# Minibinder variants against an Imm33-like domain-containing protein

The target was an Imm33-like domain-containing protein from Pseudomonadota, possibly a single domain of the full protein.

Target sequence: MHLEDLQKQICEKYNSEYIPLDDMEMVAFAMQSLGQQPIYAVRMVLEKEENVSWFIHCGEYSSASDFYQAMHVSHLHQYLPEILPYLALEPGFQVIIDKHGYEDVWLNPIAQ

Starting minibinder, 88 residues: SPMREALADVFGFLERMRREHAEFDTPEARALLRRIDAVLGSSDPSPEELLREARRLAFKFQLQLSAENMAQVLEEVRTGTATGPWYQ

Folding the sequences together gives this model.
């Protein structure tokens, strides 16, 4: 199944508009956290001139310094493909998934 | 069980956050931790709701800890000073 189809299914399931990432758009990913569970992701509501909306990390890792780092979406295919279906959820959504089928997806009322 | 293991993992993180950061030692966090402790100490099936609540709180704490780093990433991308597409 194509990624676009999976993204549309997730958006429909959670009553989200379908807002895919531009090919040139960056995400923020905590590469040092890779391999841990669960996966946490939030799509921030962009201010003017901002072009990174998704912040993604893994596990209960708490280092604040240099934690999130900019990455092209294209690289996530190699490192964290399981999050890609969720990345078309509209700004304000938060996602928590794990390798055992846990899924928690919600729209943050404050970040609407 | 995987769910009980996940709950124990996030419990440990939340305990550490309270201990290390006074601003996270809140009545909400303490109440949640007591509820989790009671479930982890029993043989009853763990409620998915507690895991959901705990992971959402953990996510909130991580974002608060990372706020300056998040702002720095936004600035680096805006100004073209990020080190490259894979994250170079």
């Amino acid at each position: 199944m194509h990624l676009e189809d999976l993204q549309k299914q997730i958006c429909e399931k959670y009553n989200s508009e379908y807002i895919p990432l531009d090919d040139m758009e960056m995400v923020a990913f905590a590469m040092q956290s890779l391999g841990q569970q669960p996966i946490y992701a939030v799509r921030m509501v962009l201010e003017k001139e901002e072009n990174v909306s998704w912040f993604i990390h893994c596990g209960e890792y708490s280092s604040a310094s240099d934690f999130y780092q900019a990455m092209h979406v294209s690289h996530l295919h190699q490192y964290l493909p399981e999050i890609l279906p969720y990345l078309a959820l509209e700004p304000g959504f938060q996602v928590i998934i794990d390798k055992h089928g846990y899924e928690d997806v919600w729209l943050n009322p404050i970040a609407q | 069980s995987p769910m009980r293991e996940a709950l124990a993992d996030v419990f440990g993180f939340l305990e550490r956050m309270r201990r290390e950061h006074a601003e996270f030692d809140t009545p909400e966090a303490r109440a949640l931790l007591r509820r989790i402790d009671a479930v982890l100490g029993s043989s009853d099936p763990s409620p998915e709701e507690l895991l959901r609540e705990a992971r959402r709180l953990a996510f909130k704490f991580q974002l608060q800890l990372s706020a300056e780093n998040m702002a720095q990433v936004l600035e680096e991308v805006r100004t073209g000073t990020a080190t490259g597409p894979w994250y170079q």

The site lay mostly on the target's strands, where nonpolar and aromatic residues such as Y40, V42, F55, Y68 and I96 were accompanied by acidic D98 and D104. The binder met this surface mainly through helix 3, with further contacts from helix 1 and its C-terminal loop. All structures and all effects on binding were computed, not measured. Below, residues belong to the binder unless marked as the target's.

## Trial 1: F13I, R52L, L63P

F13I, R52L and L63P together ranked far worse than the start. F13 had touched target E60, R52 had formed a salt bridge with target D104, and L63 had rested on target V42. The variant could not be placed reliably. Proline may have distorted helix 3, though the lost charge could also have mattered.

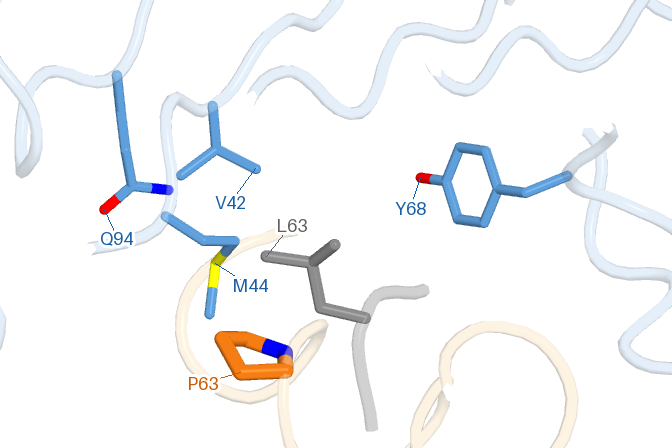
L63P overlaid on the earlier pose, with the old side chain gray, the new one orange, and target V42, M44, Y68 and Q94 blue. These views use one predicted model apiece and draw its polar contacts as dashes; some don't hold up in repeat predictions, and the text doesn't count them.

## Trial 2: R55E, S66L, V73A

R55E, S66L and V73A were predicted to be highly damaging, and no dependable complex emerged. R55 had paired with target D98, so a glutamate there was probably repelled. S66 and V73 had both contacted target Y68, and resizing them may have added to the loss.

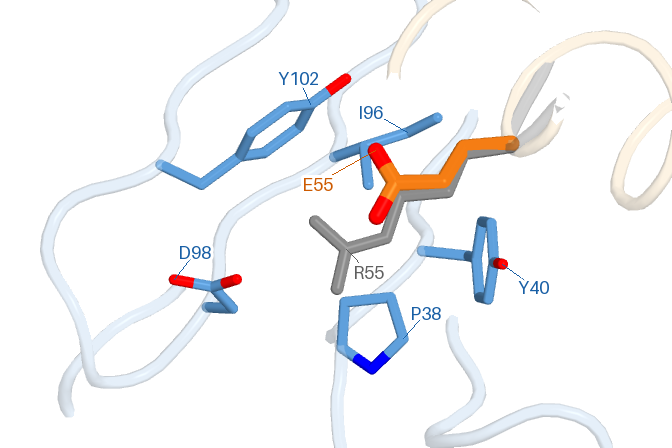
R55E overlaid on the earlier pose, near target P38, I96, D98 and Y102.

## Trial 3: R56I, F59D, N69F

Combining R56I, F59D and N69F gave a far poorer predicted binder with no trustworthy placement. F59 had sat among target Y40, V42 and I96, where burying an aspartate would likely be costly. The other mutations removed side chains that had bonded to target D104 and to the target backbone at F67 and Y68.

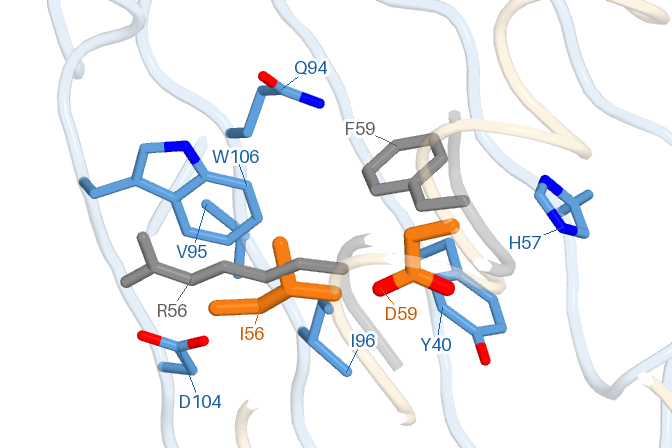
F59D and R56I superimposed on the earlier pose, with target Y40, I96, D104 and W106.

## Trial 4: F59I, S66M

F59I with S66M was predicted to be tolerated, and the start remained the running best. I59 kept target Y40 and V42 and reached W106, but gave up target A41, H57, Q94 and I96. M66 added target Y61 to its contact with target Y68. A smaller hydrophobic residue seemed workable at 59, although methionine may have compensated.

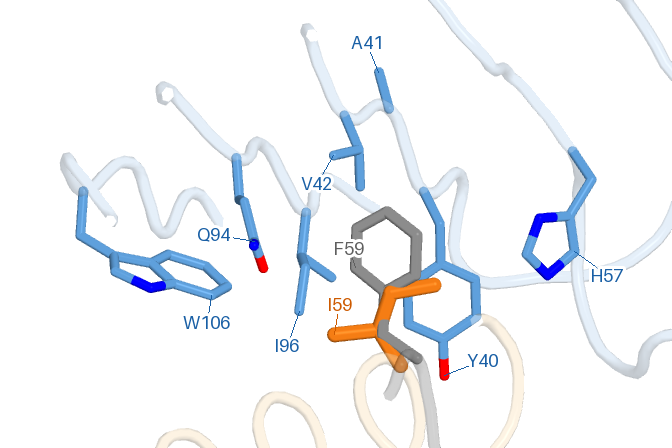
F59I among target Y40, V42, H57, I96 and W106.

## Trial 5: R56K, F59W, V77A

The variant carrying R56K, F59W and V77A ranked worse. K56 preserved the salt bridge to target D104. W59 retained the phenylalanine's partners, adding target W106 and a hydrogen bond to target Q94, while A77 only grazed target V52, where valine had packed. The additions at 59 did not translate into a better design.

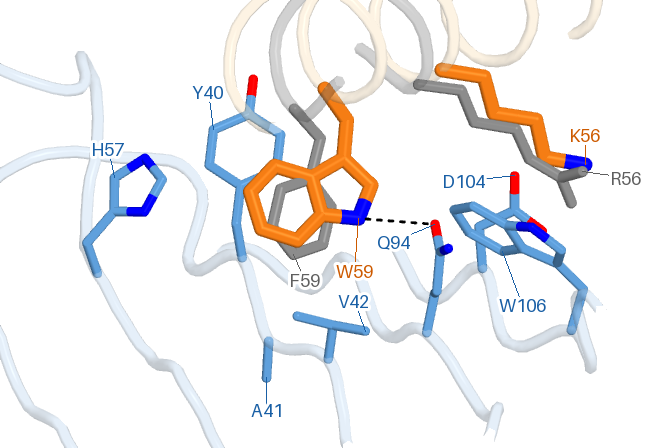
F59W and R56K beside target Y40, Q94, D104 and W106.

## Trial 6: R56F, F59Q, N69L

R56F, F59Q and N69L were predicted to weaken binding greatly, and the binder's position became uncertain. As in trial 3, a polar residue replaced F59 while nonpolar ones replaced R56 and N69. The likely problem was mismatched chemistry at the target's hydrophobic patch, its D104 or its loop backbone.

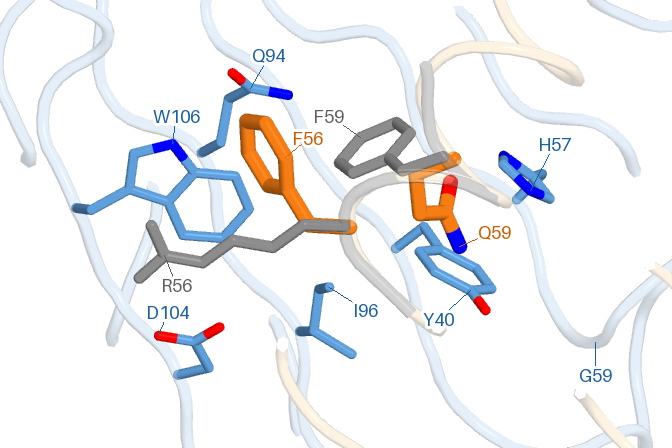
F59Q and R56F laid onto the earlier pose, with target Y40, Q94, D104 and W106.

## Trial 7: M3L, F13Q, L74R

With M3L, F13Q and L74R, the design ranked about level with the start. Position 3 made no lasting contact either way, and Q13 added a hydrogen bond to the backbone of target Y61. R74 exchanged packing on target V52 for bonds to the target backbone and a salt bridge with target E50, suggesting room for polar chemistry there.

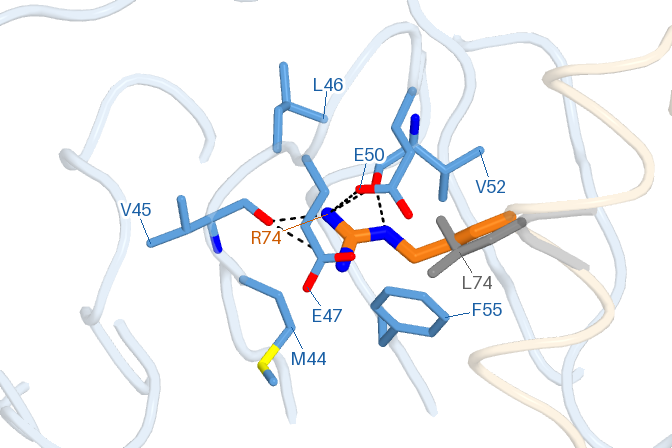
L74R near target V45, E50, V52 and F55.

## Trial 8: L65Q, L74A

L65Q and L74A left predicted binding essentially unchanged. Q65 reached target Y61, whereas leucine had lacked a steady partner. A74 lost target V52 and F55 and scarcely met target E50. Either leucine at 74 was dispensable in this setting or the new contact offset its loss.

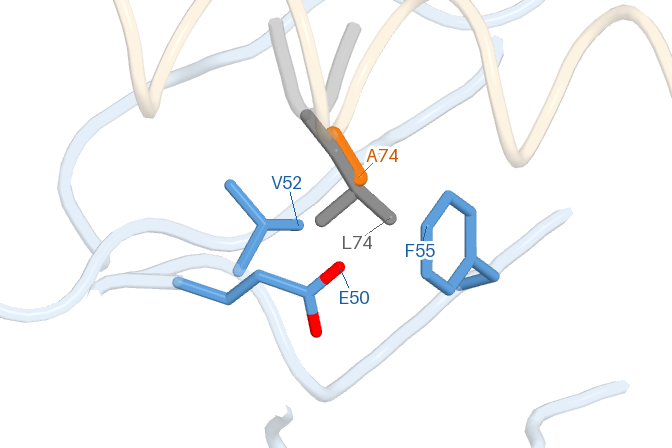
L74A facing target E50, V52 and F55.

## Trial 9: L65F, N69R, L74K

L65F, N69R and L74K were predicted to be tolerated, without displacing the start. F65 only brushed target S62 and S63. R69 kept the hydrogen bond to the target backbone at Y68 but not at F67. K74 lost target V52 and paired with target E50, while R78 gained a salt bridge to target E49, for no net benefit.

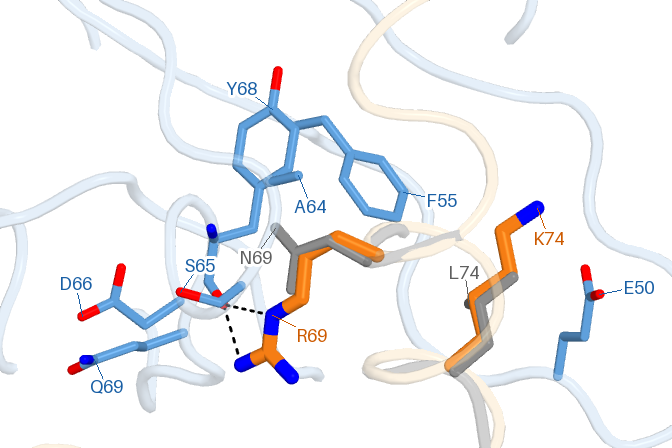
N69R and L74K with target E50, F55, S65 and Y68.

## Trial 10: F13T, S66A

F13T and S66A produced a far better predicted binder, and both were carried forward in the new running best. T13 still touched target E60. Position 66 switched from target Y68 to Y61, and nearby Q62 shifted its packing from target H57 to Y40. Alanine favors helices and has no hydroxyl to bury, which plausibly suited these aromatic surroundings, but the trial did not separate the two mutations.

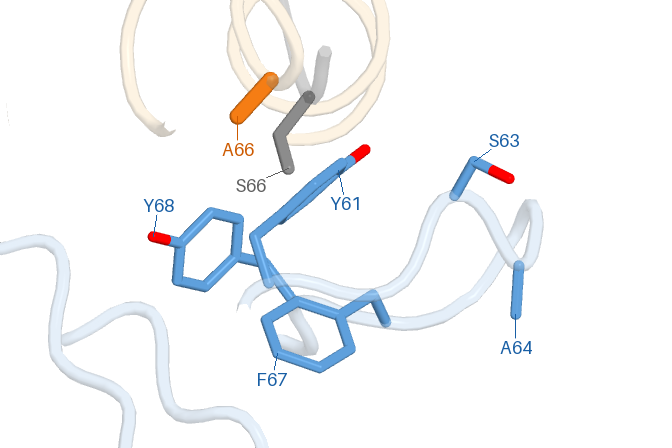
S66A near target Y61, F67 and Y68.

## Trial 11: L51K, L65F, L74A

L51K, L65F and L74A ranked far below the new running best. K51 stayed on target Y102, F65 left target Y61 for S62 and S63, and A74 lost target V52 and F55. Q62 also lost its packing on target Y40 and its hydrogen bonds to target H57 and Y61. L65F and L74A had each appeared in tolerated variants, so their combination, the new background or L51K could have been responsible.

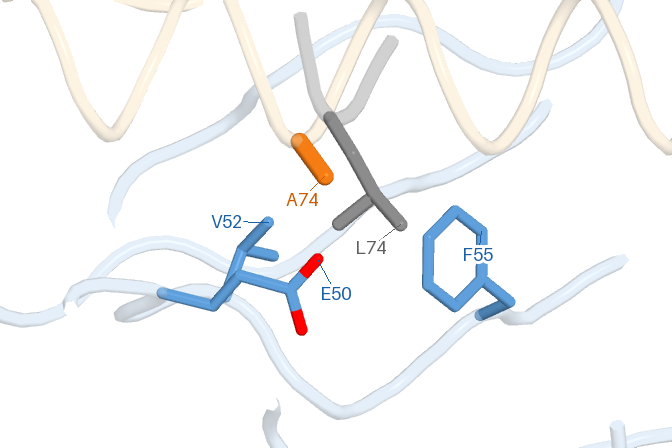
L74A beside target E50, V52 and F55.

## Trial 12: R16M, R55K, L63A

R16M, R55K and L63A were predicted to weaken binding sharply. M16 gave up a salt bridge with target E60, and A63 no longer reached target V42. K55 kept target I96 and Y102 but lost target P38 and the bridge to target D98, suggesting that positive charge alone could not reproduce arginine's contacts.

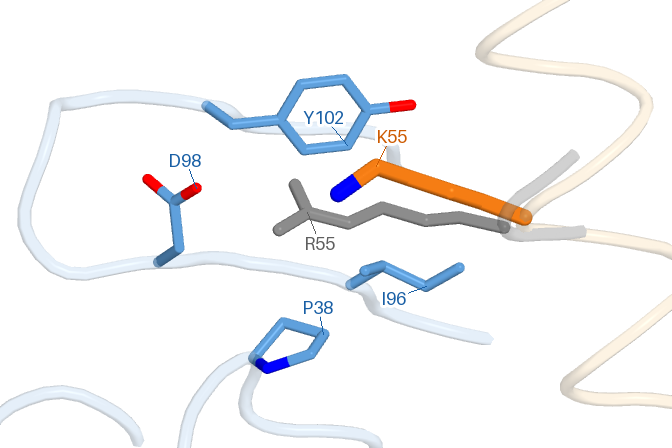
R55K among target P38, I96, D98 and Y102.

## Trial 13: L63T, N69L

The pair L63T and N69L made a much poorer predicted binder. T63 lost target V42, and threonine is also less suited to a helix. L69 lay against target Y61, S65, F67 and Y68 but lacked asparagine's hydrogen bonds to the target backbone, possibly leaving polar groups covered and unsatisfied.

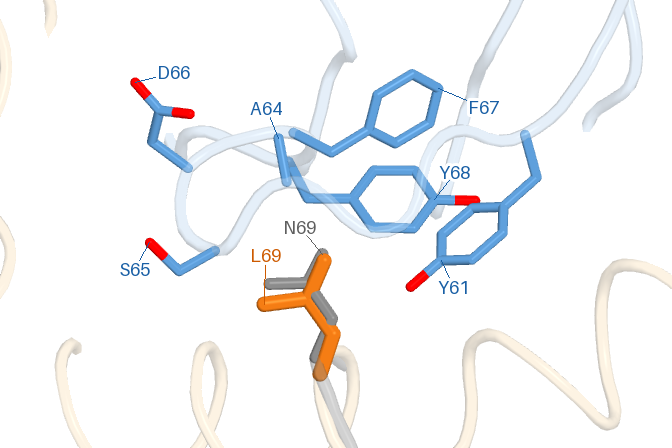
N69L alongside target Y61, S65, F67 and Y68.

## Trial 14: M70Q, W86L, Y87A

M70Q, W86L and Y87A ranked on a par with the running best and were not kept. Q70 held target F55 and Y68 but lost target M44. L86 retained target M31 and M71 and formed a backbone-to-backbone hydrogen bond with target H72, while A87 made only glancing contacts. The loop's large aromatics therefore appeared replaceable.

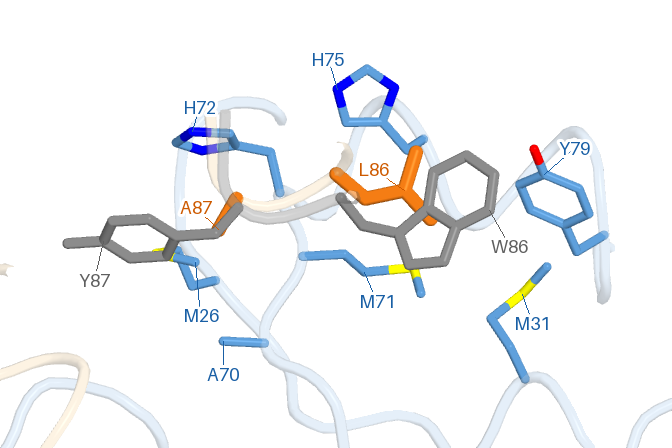
W86L and Y87A with target M26, M31, M71 and H72.

## Trial 15: R56I, A66W

R56I plus A66W was predicted to be damaging. I56 still met target W106 but could not form the salt bridge to target D104. W66 touched target Y68 as well as Y61, while Q62 lost target Y40. The missing charge, the added bulk or both may explain the decline.

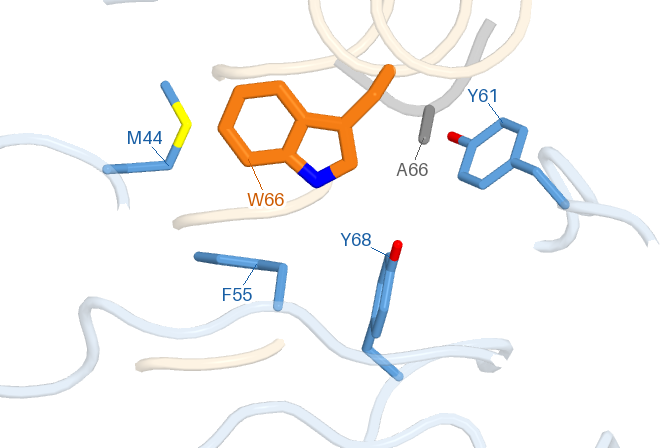
A66W among target M44, F55, Y61 and Y68.

## Trial 16: F59V, L63K

F59V and L63K ranked much worse than the running best. V59 lost target A41, V42 and H57 while gaining target W106, and K63 brought a charge beside nonpolar target V42 and M44. Q62 again lost its hydrogen bonds. An underfilled patch and a poorly solvated lysine were both plausible causes.

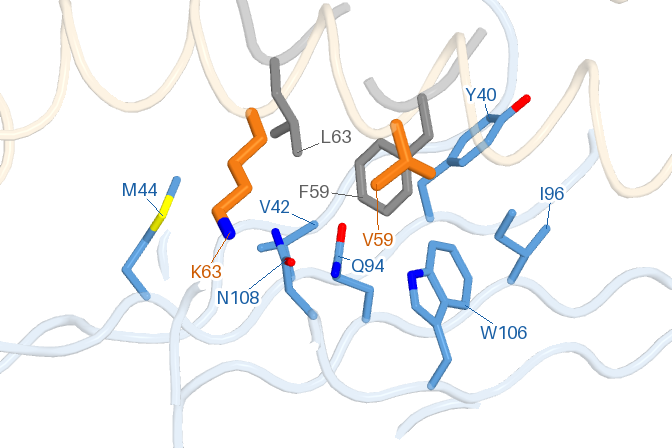
F59V and L63K near target Y40, V42, M44 and I96.

## Trial 17: R56Q, L65F, L74A

Together, R56Q, L65F and L74A were predicted to be severely damaging. Q56 replaced the salt bridge to target D104 with a hydrogen bond. F65 kept target Y61 this time, but A74 again lost target V52 and F55. The resemblance to trial 11 cast suspicion on the shared L65F and L74A pair without clearing R56Q.

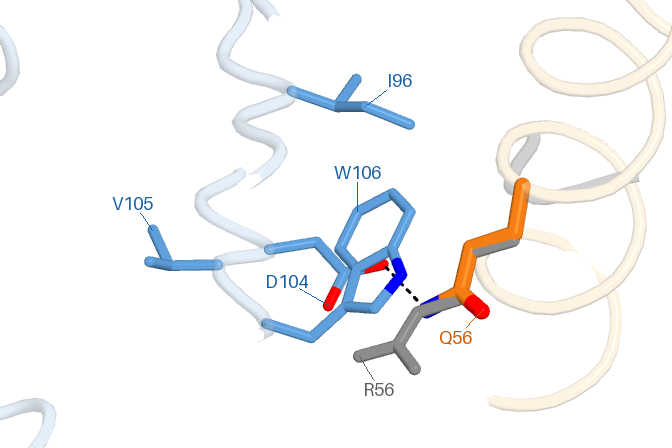
R56Q beside target I96, D104 and W106.

## Trial 18: T13F, S46V, L74Q

T13F, S46V and L74Q were predicted to strengthen binding, and the variant became the running best. The restored F13 touched target E60 as threonine had, and loop position 46 had no lasting target contact before or after. Q74 preserved leucine's packing on target E50, V52 and F55 while adding hydrogen bonds to the target backbone at N51 and V52. That offered a plausible, though not isolated, explanation. Elsewhere, N69 moved its hydrogen bonds to target Y61 and A64, V73 gained target F55, and L63 lost target V42.

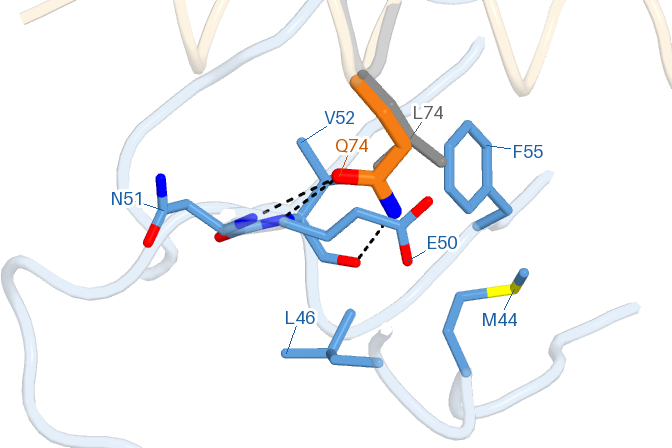
L74Q with target E50, N51, V52 and F55.

## The design with S46V, S66A and L74Q

The trial 18 variant was the best overall, ranking far better than the start with a confidently predicted interface. Because position 13 had returned to phenylalanine, S66A seemed the likelier source of the gain in trial 10.

Final sequence: SPMREALADVFGFLERMRREHAEFDTPEARALLRRIDAVLGSSDPVPEELLREARRLAFKFQLQLAAENMAQVQEEVRTGTATGPWYQ

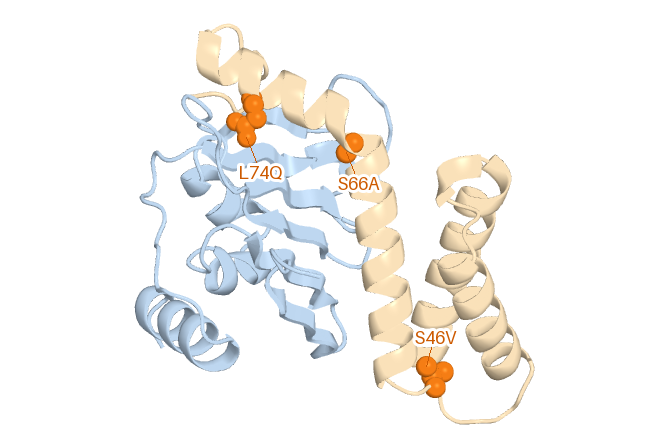
The final complex, with the target pale blue, the binder pale orange, and the side chains from S46V, S66A and L74Q as orange spheres.

## What the predictions favored

Helix 3 carried most of the interface, and since every trial combined mutations, its preferences at single positions remained inferences. The predictions favored arginines at 55 and 56, facing target D98 and D104; every variant replacing either ranked lower, even with lysine. Position 59 suited a hydrophobic side chain against target Y40 and V42. Phenylalanine served well and isoleucine was tolerated alongside S66M, whereas valine, tryptophan and polar residues appeared only in poorer variants.

Further along, the favored pattern was alanine at 66 against target Y61, flanked by hydrogen-bonding Q62 and N69. Position 74 accepted long polar side chains, with glutamine combining packing and backbone hydrogen bonds in the best design. Position 70 and loop positions 86 and 87 appeared more forgiving.

The predictions argued against acidic residues at 55 or 59, nonpolar residues at 69, and pairing F65 with A74. They also favored leaving L63 alone: every variant that replaced it ranked far worse, although its contact with target V42, absent from the best design, did not explain why.